Nanobody substitutions against a RelE/ParE family toxin

The target, a type II toxin-antitoxin system RelE/ParE family toxin from Actinomycetota: MQTFISVKYEVKFTGGALRDLDALPSAIAWAVLAFCDGPLAENSKRVGKALRNQLNGLHSARRGESRIIYRVDETVVTVDVVRIRHRAQAYQGKA

The starting binder, a 113-residue nanobody (VHH): QVQLQESGGGLVQAGGSLRLSCAASGNTSKFNAMGWYRQAPGKEREFVAAISVLGVTKYADSVKGRFTISRDNAKNTVYLQMNSLKPEDTAVYYCASGEGKYWGQGTQVTVSS

This is the structural model for those sequences.
């Protein structure tokens, strides 16, 4: 038997993440917002990977051309999005 | 099933204001980022604005300062307040969710000079 019930985390954005989001093209920003509201909030531990060394305590998830860097706090059921990095491939964002 | 129902469109003179509403119903567990797109005659559909569950917003440059998106999570409703309307804002406005994958039926906004 497989259970699909998941705990929905409260997702927050740091000032840095908000600035990163503002710099994204609108279509990319939309995709990031939808990812944070759904998959990230619902499955924060599964949609990304824990980072190590100097980035210990952070996770990284990829959605399309963007990489979302975040911290998960299971005690208070929150996710803090710290950075949003855009991969400039097919879309060619230059900022 | 999620249903998106727009309302509030109409005819308005340039410089006027309209407020669009989009009520989400059906499977109400789906409260991802929601937003608005528009399509003018002879043009491709374009992004207007989006808002996350937490109230984080993004606007197209063409509407910044004139349009405000907001949401009422208790009512599963998203609003688009459109001020200082121009004839080039004339379009069918679509409520959307799922990164623009799911759409409402659209509401016509016509701005006369």
């Amino acid at each position: 038997m497989q259970t699909f019930i998941s705990v929905k985390y409260e997702v927050k954005f740091t000032g840095g993440a908000l600035r990163d989001l503002d710099a994204l093209p609108s279509a990319i920003a939309w995709a990031v917002l939808a990812f944070c509201d759904g998959p990230l909030a619902e499955n924060s531990k599964r949609v990304g990977k824990a980072l190590r060394n100097q980035l210990n305590g952070l996770h990284s998830a990829r959605r399309g051309e963007s990489r979302i860097i975040y911290r998960v706090d299971e005690t208070v059921v929150t996710v803090d999005v710290v950075r949003i990095r855009h991969r400039a491939q097919a879309y060619q964002g230059k900022a | 099933q999620v249903q998106l129902q727009e309302s509030g469109g109409g005819l308005v003179q340039a410089g006027g204001s309209l407020r669009l509403s989009c009520a989400a119903s059906g499977n109400t567990s789906k409260f991802n980022a929601m937003g608005w797109y528009r399509q003018a005659p002879g043009k491709e559909r374009e992004f207007v604005a989006a808002i996350s569950v937490l109230g984080v917003t993004k606007y197209a440059d063409s509407v910044k300062g004139r349009f405000t998106i907001s949401r009422d999570n208790a009512k599963n409703t998203v609003y688009l307040q459109m001020n200082s309307l121009k004839p080039e804002d004339t379009a069918v406005y679509y409520c959307a969710s799922g990164e623009g994958k799911y759409w409402g039926q659209g509401t016509q906004v016509t701005v006369s000079s």

Residues are numbered sequentially along each chain, not by an antibody scheme. The site centres on a target helix carrying Trp30, Leu33, Ala34 and Asp37. Initially, the binder's CDR1 meets the last three, while CDR3 lies against Trp30 and its neighbours. CDR2 stretches across the helix, reaching the target's strand residue Val11 and the backbone of Asp22 and Leu24. All structures and effects described here come from computational prediction and assessment of the interface, not from experiment.

1. With G35D, L54Y, A96S and S97L together, predicted affinity falls. In the starting binder, Leu54 rests on the target's Val11 and Ala96 on Trp30, which Gly35 and Ser97 only graze. The candidate has no reliable pose. Added charge or bulk near the tryptophan may be responsible, but the substitutions cannot be separated.

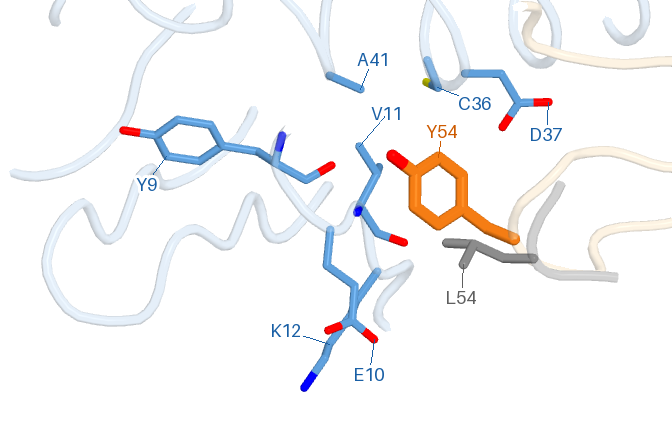
L54Y laid onto the earlier pose near the target's Glu10, Val11 and Asp37, with the old side chain gray, the new one orange and target residues blue. Throughout, dashed lines are the polar contacts of just the one model drawn; some don't hold up in repeat predictions, and the text doesn't count them.

2. S29G and V56I also lower predicted affinity. The binder's Ser29 has no consistent contact, whereas Val56 sits against the target's Leu33. Isoleucine might crowd that contact, or glycine might loosen CDR1; without a dependable model of the complex, either is possible.

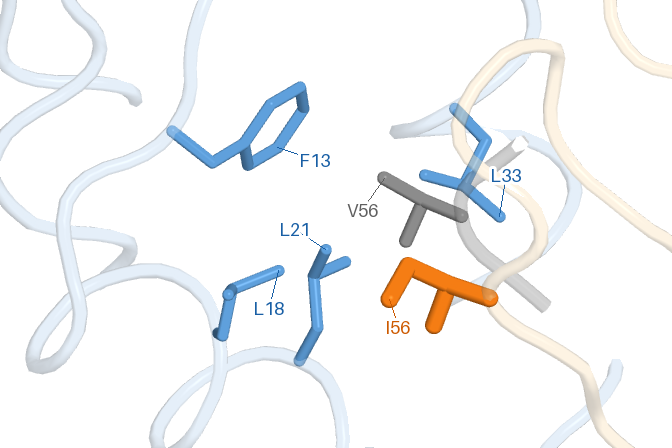
V56I with the target's Phe13, Leu18, Leu21 and Leu33.

3. Pairing A33P with G98A raises predicted affinity sharply, and this becomes the working design. Binder position 33, in CDR1, gives up a backbone hydrogen bond to the target's Asp37, but keeps Leu33 and Ala34 and now reaches Trp30. The binder's Tyr37 gains a hydrogen bond to Trp30, and its Leu54 picks up Glu10. Position 98 loses its faint contact with Trp30. Proline's compact, rigid ring plausibly suits this hydrophobic patch, though Ala98 may contribute indirectly.

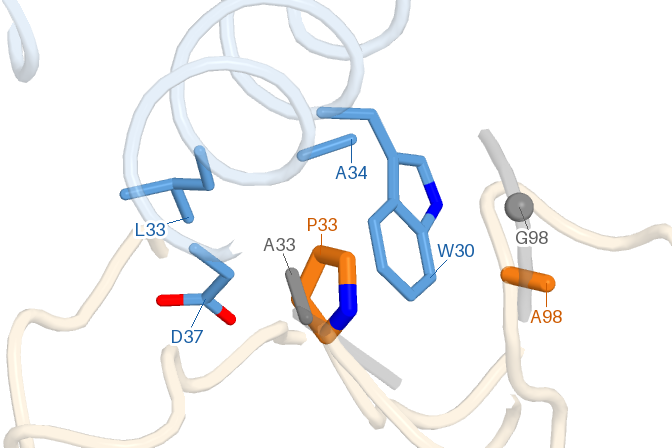
A33P and G98A with the target's Trp30, Leu33, Ala34 and Asp37.

4. P33R alone brings a steep fall in predicted affinity, and no convincing pose remains. Proline nestles against the target's Trp30, Leu33 and Ala34, a surface that probably has little room for a long, charged side chain, even with Asp37 nearby.

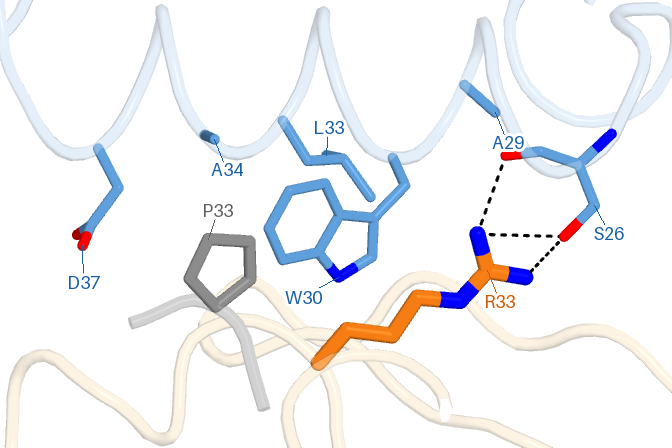
P33R with the target's Trp30, Leu33, Ala34 and Asp37.

5. Predicted affinity falls heavily with S52R. The binder's small Ser52, in CDR2, lies directly on the target's Leu33. The arginine candidate cannot be placed reliably, suggesting that this close contact tolerates size or charge poorly.

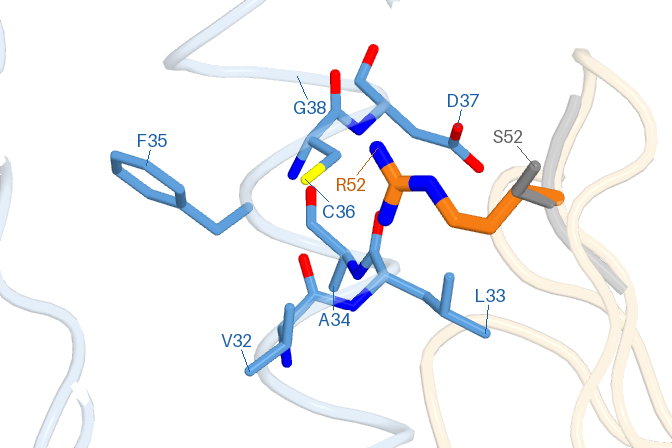
S52R laid onto the earlier pose near the target's Leu33, Cys36 and Asp37.

6. S52D combined with L54H makes predicted affinity fall a long way. The binder's Asp52 still touches the target's Leu33 but brings a negative charge close to Asp37. His54 trades contact with Glu10 for Phe13 and hydrogen bonds to the Val11 backbone and Asp37, which the binder's Asn32 also bonds. However, the binder loses the hydrogen bonds from Tyr37 to Trp30 and from the Val53 backbone to Asp37, plus Glu99's contact with Ala34. Repulsion and these losses probably outweigh the new bonds.

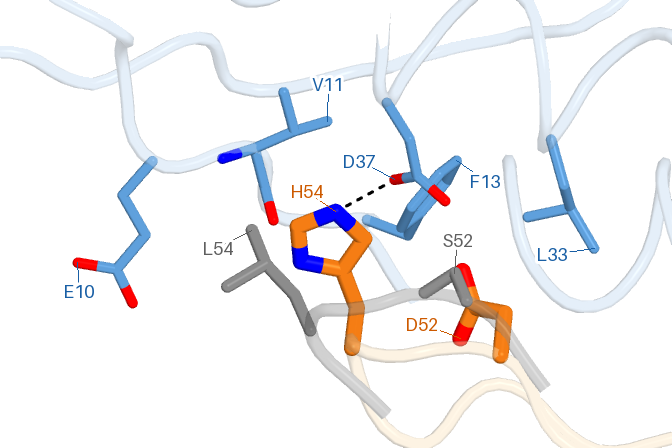
L54H and S52D with the target's Val11, Phe13, Leu33 and Asp37.

7. A50M with E99W produces a large fall in predicted affinity and an uncertain binding mode. In the working design, Ala50 touches the target's Trp30, while CDR3's Glu99 lies along Trp30, Ala31 and Ala34 and forms a salt bridge with Arg63. Tryptophan cannot supply that charge pair, although the longer methionine could also be at fault.

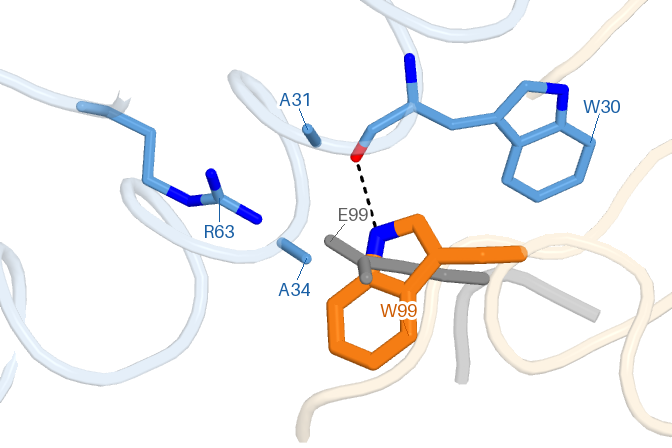
E99W with the target's Trp30, Ala31, Ala34 and Arg63.

8. Under P33L, predicted affinity again falls sharply, with no trustworthy pose. Since leucine is nonpolar, hydrophobicity alone seems insufficient against the target's Trp30, Leu33 and Ala34. Proline's compactness or its restraint of the backbone is likely what matters.

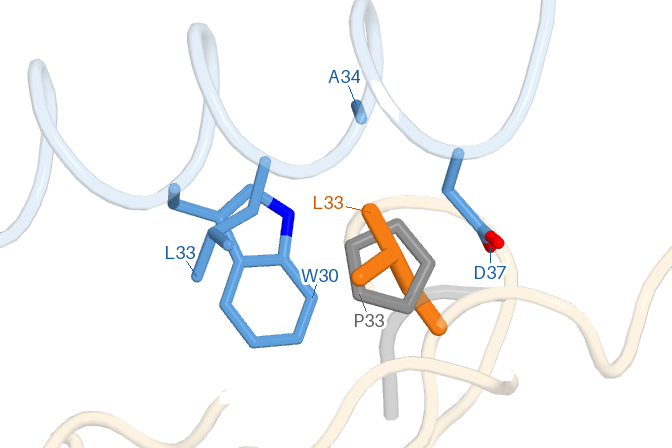
P33L with the target's Trp30, Leu33, Ala34 and Asp37.

9. The candidate carrying A50K and T57Y shows a marked fall in predicted affinity, and its placement is unresolved. Lysine would put a charge where the binder's Ala50 meets the target's Trp30, and tyrosine adds bulk where Thr57 only brushes Leu21. Burying the charge is a plausible cost, but neither substitution is tested alone.

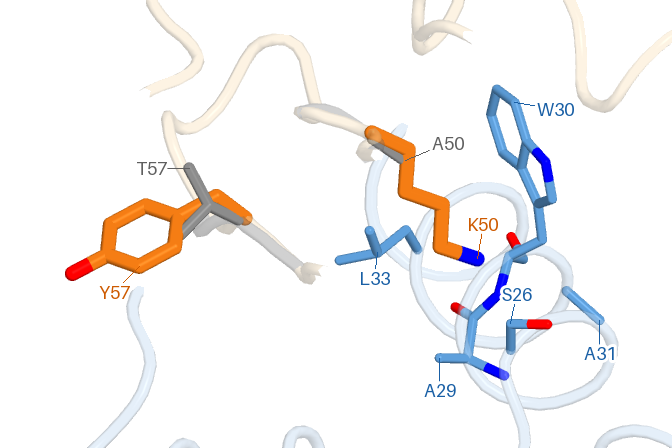
A50K and T57Y laid onto the earlier pose near the target's Ser26, Trp30 and Leu33.

10. G35L and G100S together send predicted affinity far down. Both binder glycines make only glancing contact with the target's Trp30, and the candidate has no credible pose. Their lack of side chains may be what leaves room for the indole ring.

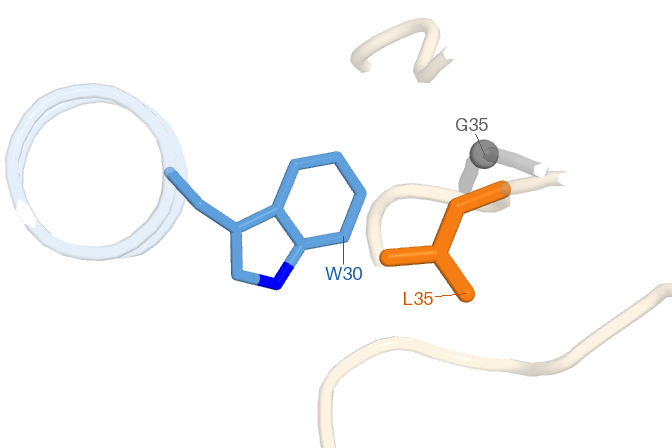
G35L with the target's Trp30.

11. With K58F, predicted affinity falls. The binder's Lys58, in CDR2, hydrogen-bonds to the backbone of the target's Leu21, Asp22 and Leu24 and rests on Ala29. Phenylalanine keeps Ala29 and adds Ser26, but cannot donate those bonds. The binder's Pro33 also shifts from Trp30 to Asp37, and its Tyr37 loses the bond to Trp30. An amine seems better suited than a ring to this exposed backbone.

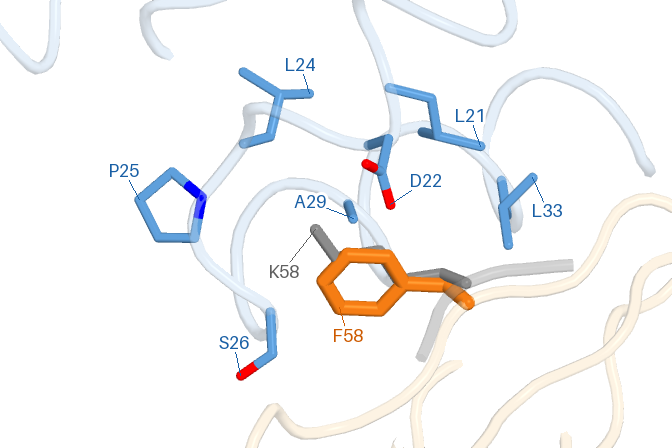
K58F with the target's Leu21, Asp22, Leu24, Ser26 and Ala29.

12. L54K leaves predicted affinity essentially unchanged, so leucine stays. The binder's Leu54 lies against the target's Glu10 and Val11, whereas lysine only skims them and Asp37, forming no salt bridge. The leucine's packing apparently contributes little.

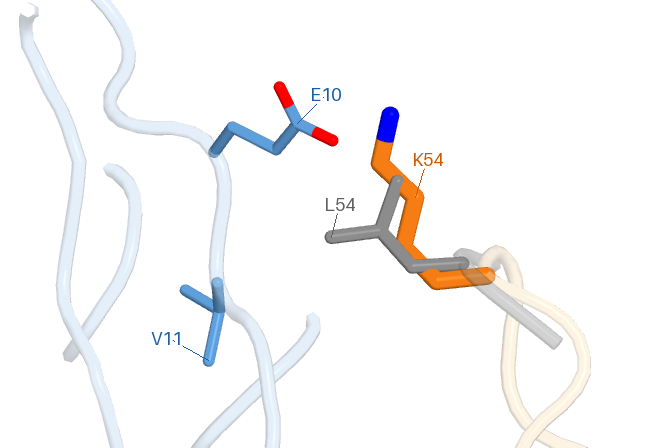
L54K with the target's Glu10 and Val11.

13. For S52Y plus L54V, predicted affinity falls steeply and the pose is indeterminate. Valine shortens the side chain facing the target's Glu10 and Val11, while tyrosine greatly enlarges the one against Leu33. Given the result with arginine, crowding at binder position 52 is the likelier explanation.

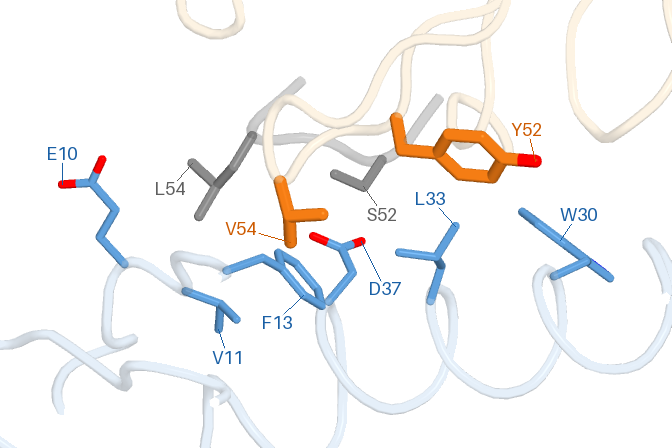
L54V and S52Y with the target's Glu10, Val11, Leu33 and Asp37.

14. L54A raises predicted affinity and joins the working design. Alanine retains only marginal contact with the target's Glu10 and Val11, and the hydrogen bond from the binder's Tyr37 to Trp30 disappears. The contacts do not explain the gain; perhaps a smaller residue lets CDR2 settle more comfortably.

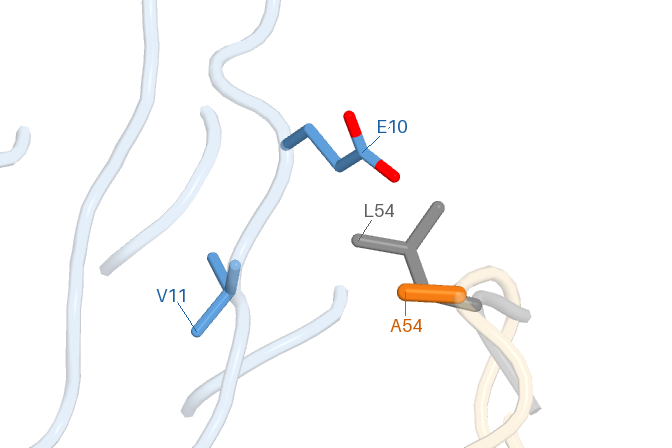
L54A with the target's Glu10 and Val11.

15. Combining P33R and V56I makes predicted affinity fall sharply, leaving no reliable complex. The binder's Val56 by now touches the target's Phe13 as well as Leu33. Replacing Pro33 on Trp30, Leu33 and Ala34 with arginine was already costly alone, so little can be concluded about isoleucine.

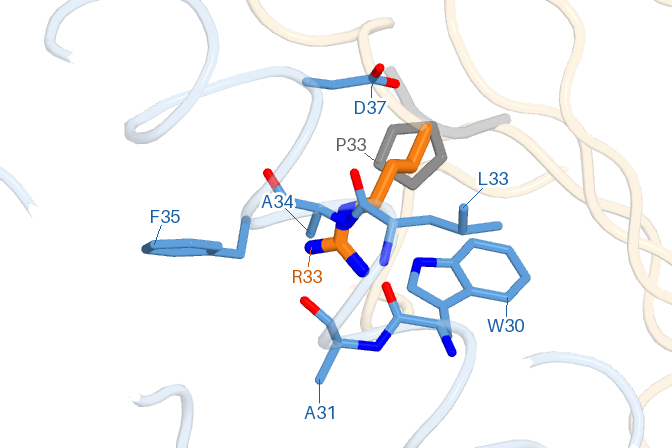
P33R laid onto the earlier pose near the target's Trp30, Leu33, Ala34 and Asp37.

16. With F31Y, N32Q, A50I and V53W, predicted affinity rises, and all four enter the working design. The binder's Tyr31 reaches the target's Lys8, where phenylalanine had no stable contact, while Gln32 largely withdraws from Asp37. Ile50 extends alanine's contact with Trp30 to Leu33, and Trp53 preserves valine's packing and backbone hydrogen bond with Asp37. Elsewhere, the binder's Ser52 regains Leu33 and its Ala54 backbone bonds to Asp37, although its Phe47 leaves Trp30 and its Asp61 approaches the like-charged Asp22. Fuller hydrophobic packing by isoleucine is an attractive explanation, but credit belongs to the group.

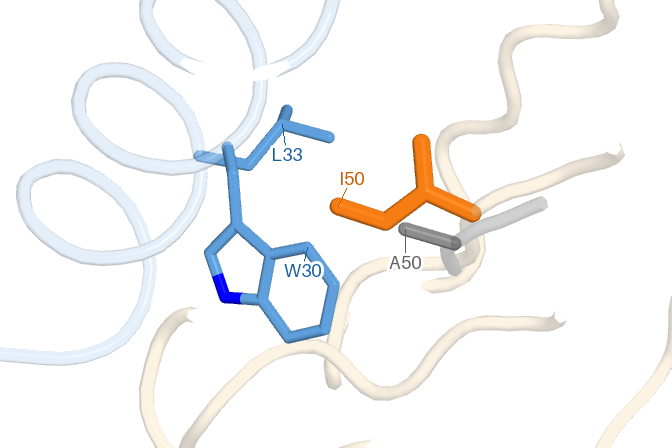
A50I with the target's Trp30 and Leu33.

17. Y31F, Q32E, P33Y and E99F cause a large fall in predicted affinity, with no dependable pose. The binder loses the tyrosine that touches the target's Lys8 and gains an acid near Asp37. Aromatic rings replace both Pro33 on the helix and Glu99, the partner of the target's Arg63. Several of these could plausibly contribute.

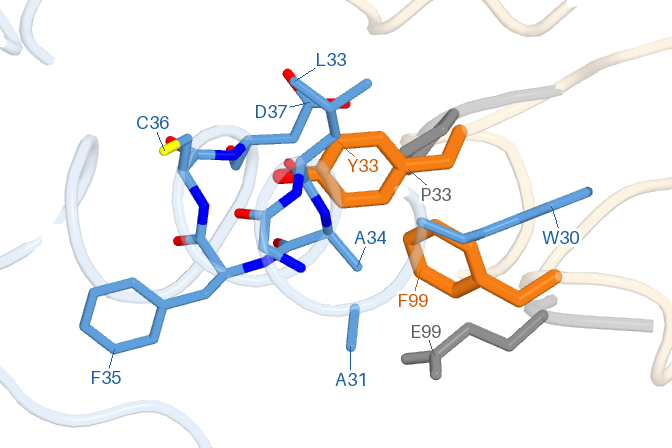
E99F and P33Y laid onto the earlier pose near the target's Trp30, Leu33, Ala34 and Asp37.

The best design is candidate 16, carrying F31Y, N32Q, A33P, A50I, V53W, L54A and G98A. Its interface is modelled with confidence, and its predicted affinity is far above that of the starting nanobody.

Its sequence: QVQLQESGGGLVQAGGSLRLSCAASGNTSKYQPMGWYRQAPGKEREFVAIISWAGVTKYADSVKGRFTISRDNAKNTVYLQMNSLKPEDTAVYYCASAEGKYWGQGTQVTVSS

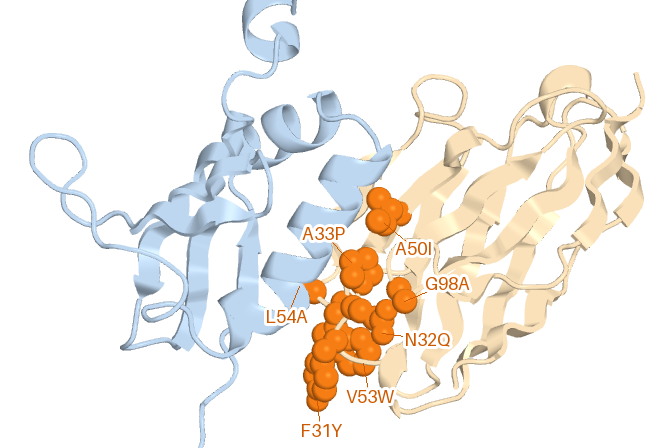
The final complex, with the target pale blue, the binder pale orange and side chains that differ from the start as orange spheres.

The predictions favor close, mostly nonpolar packing around the target's Trp30, Leu33 and Ala34. On the binder, that means proline at 33 and a small residue such as serine at 52, with Tyr37, Ile50, Val56 and Ala96 completing the surface, although their individual contributions are untested. Alanine is preferred to leucine or lysine at 54.

Around this core, the models favor polar partners. The backbone at binder positions 53 and 54 bonds to the target's Asp37, and Lys58 bonds to the backbone of Leu21, Asp22 and Leu24. The binder's Glu99 pairs with the target's Arg63, and its framework Lys64 with Asp22.

The clearest things to avoid, by prediction, are arginine or leucine at binder position 33, arginine at 52 and phenylalanine at 58. Acids near the target's Asp37, larger residues at binder position 35, lysine or methionine at 50, isoleucine at 56 and aromatics at 99 also look unfavorable, but appear only alongside other substitutions.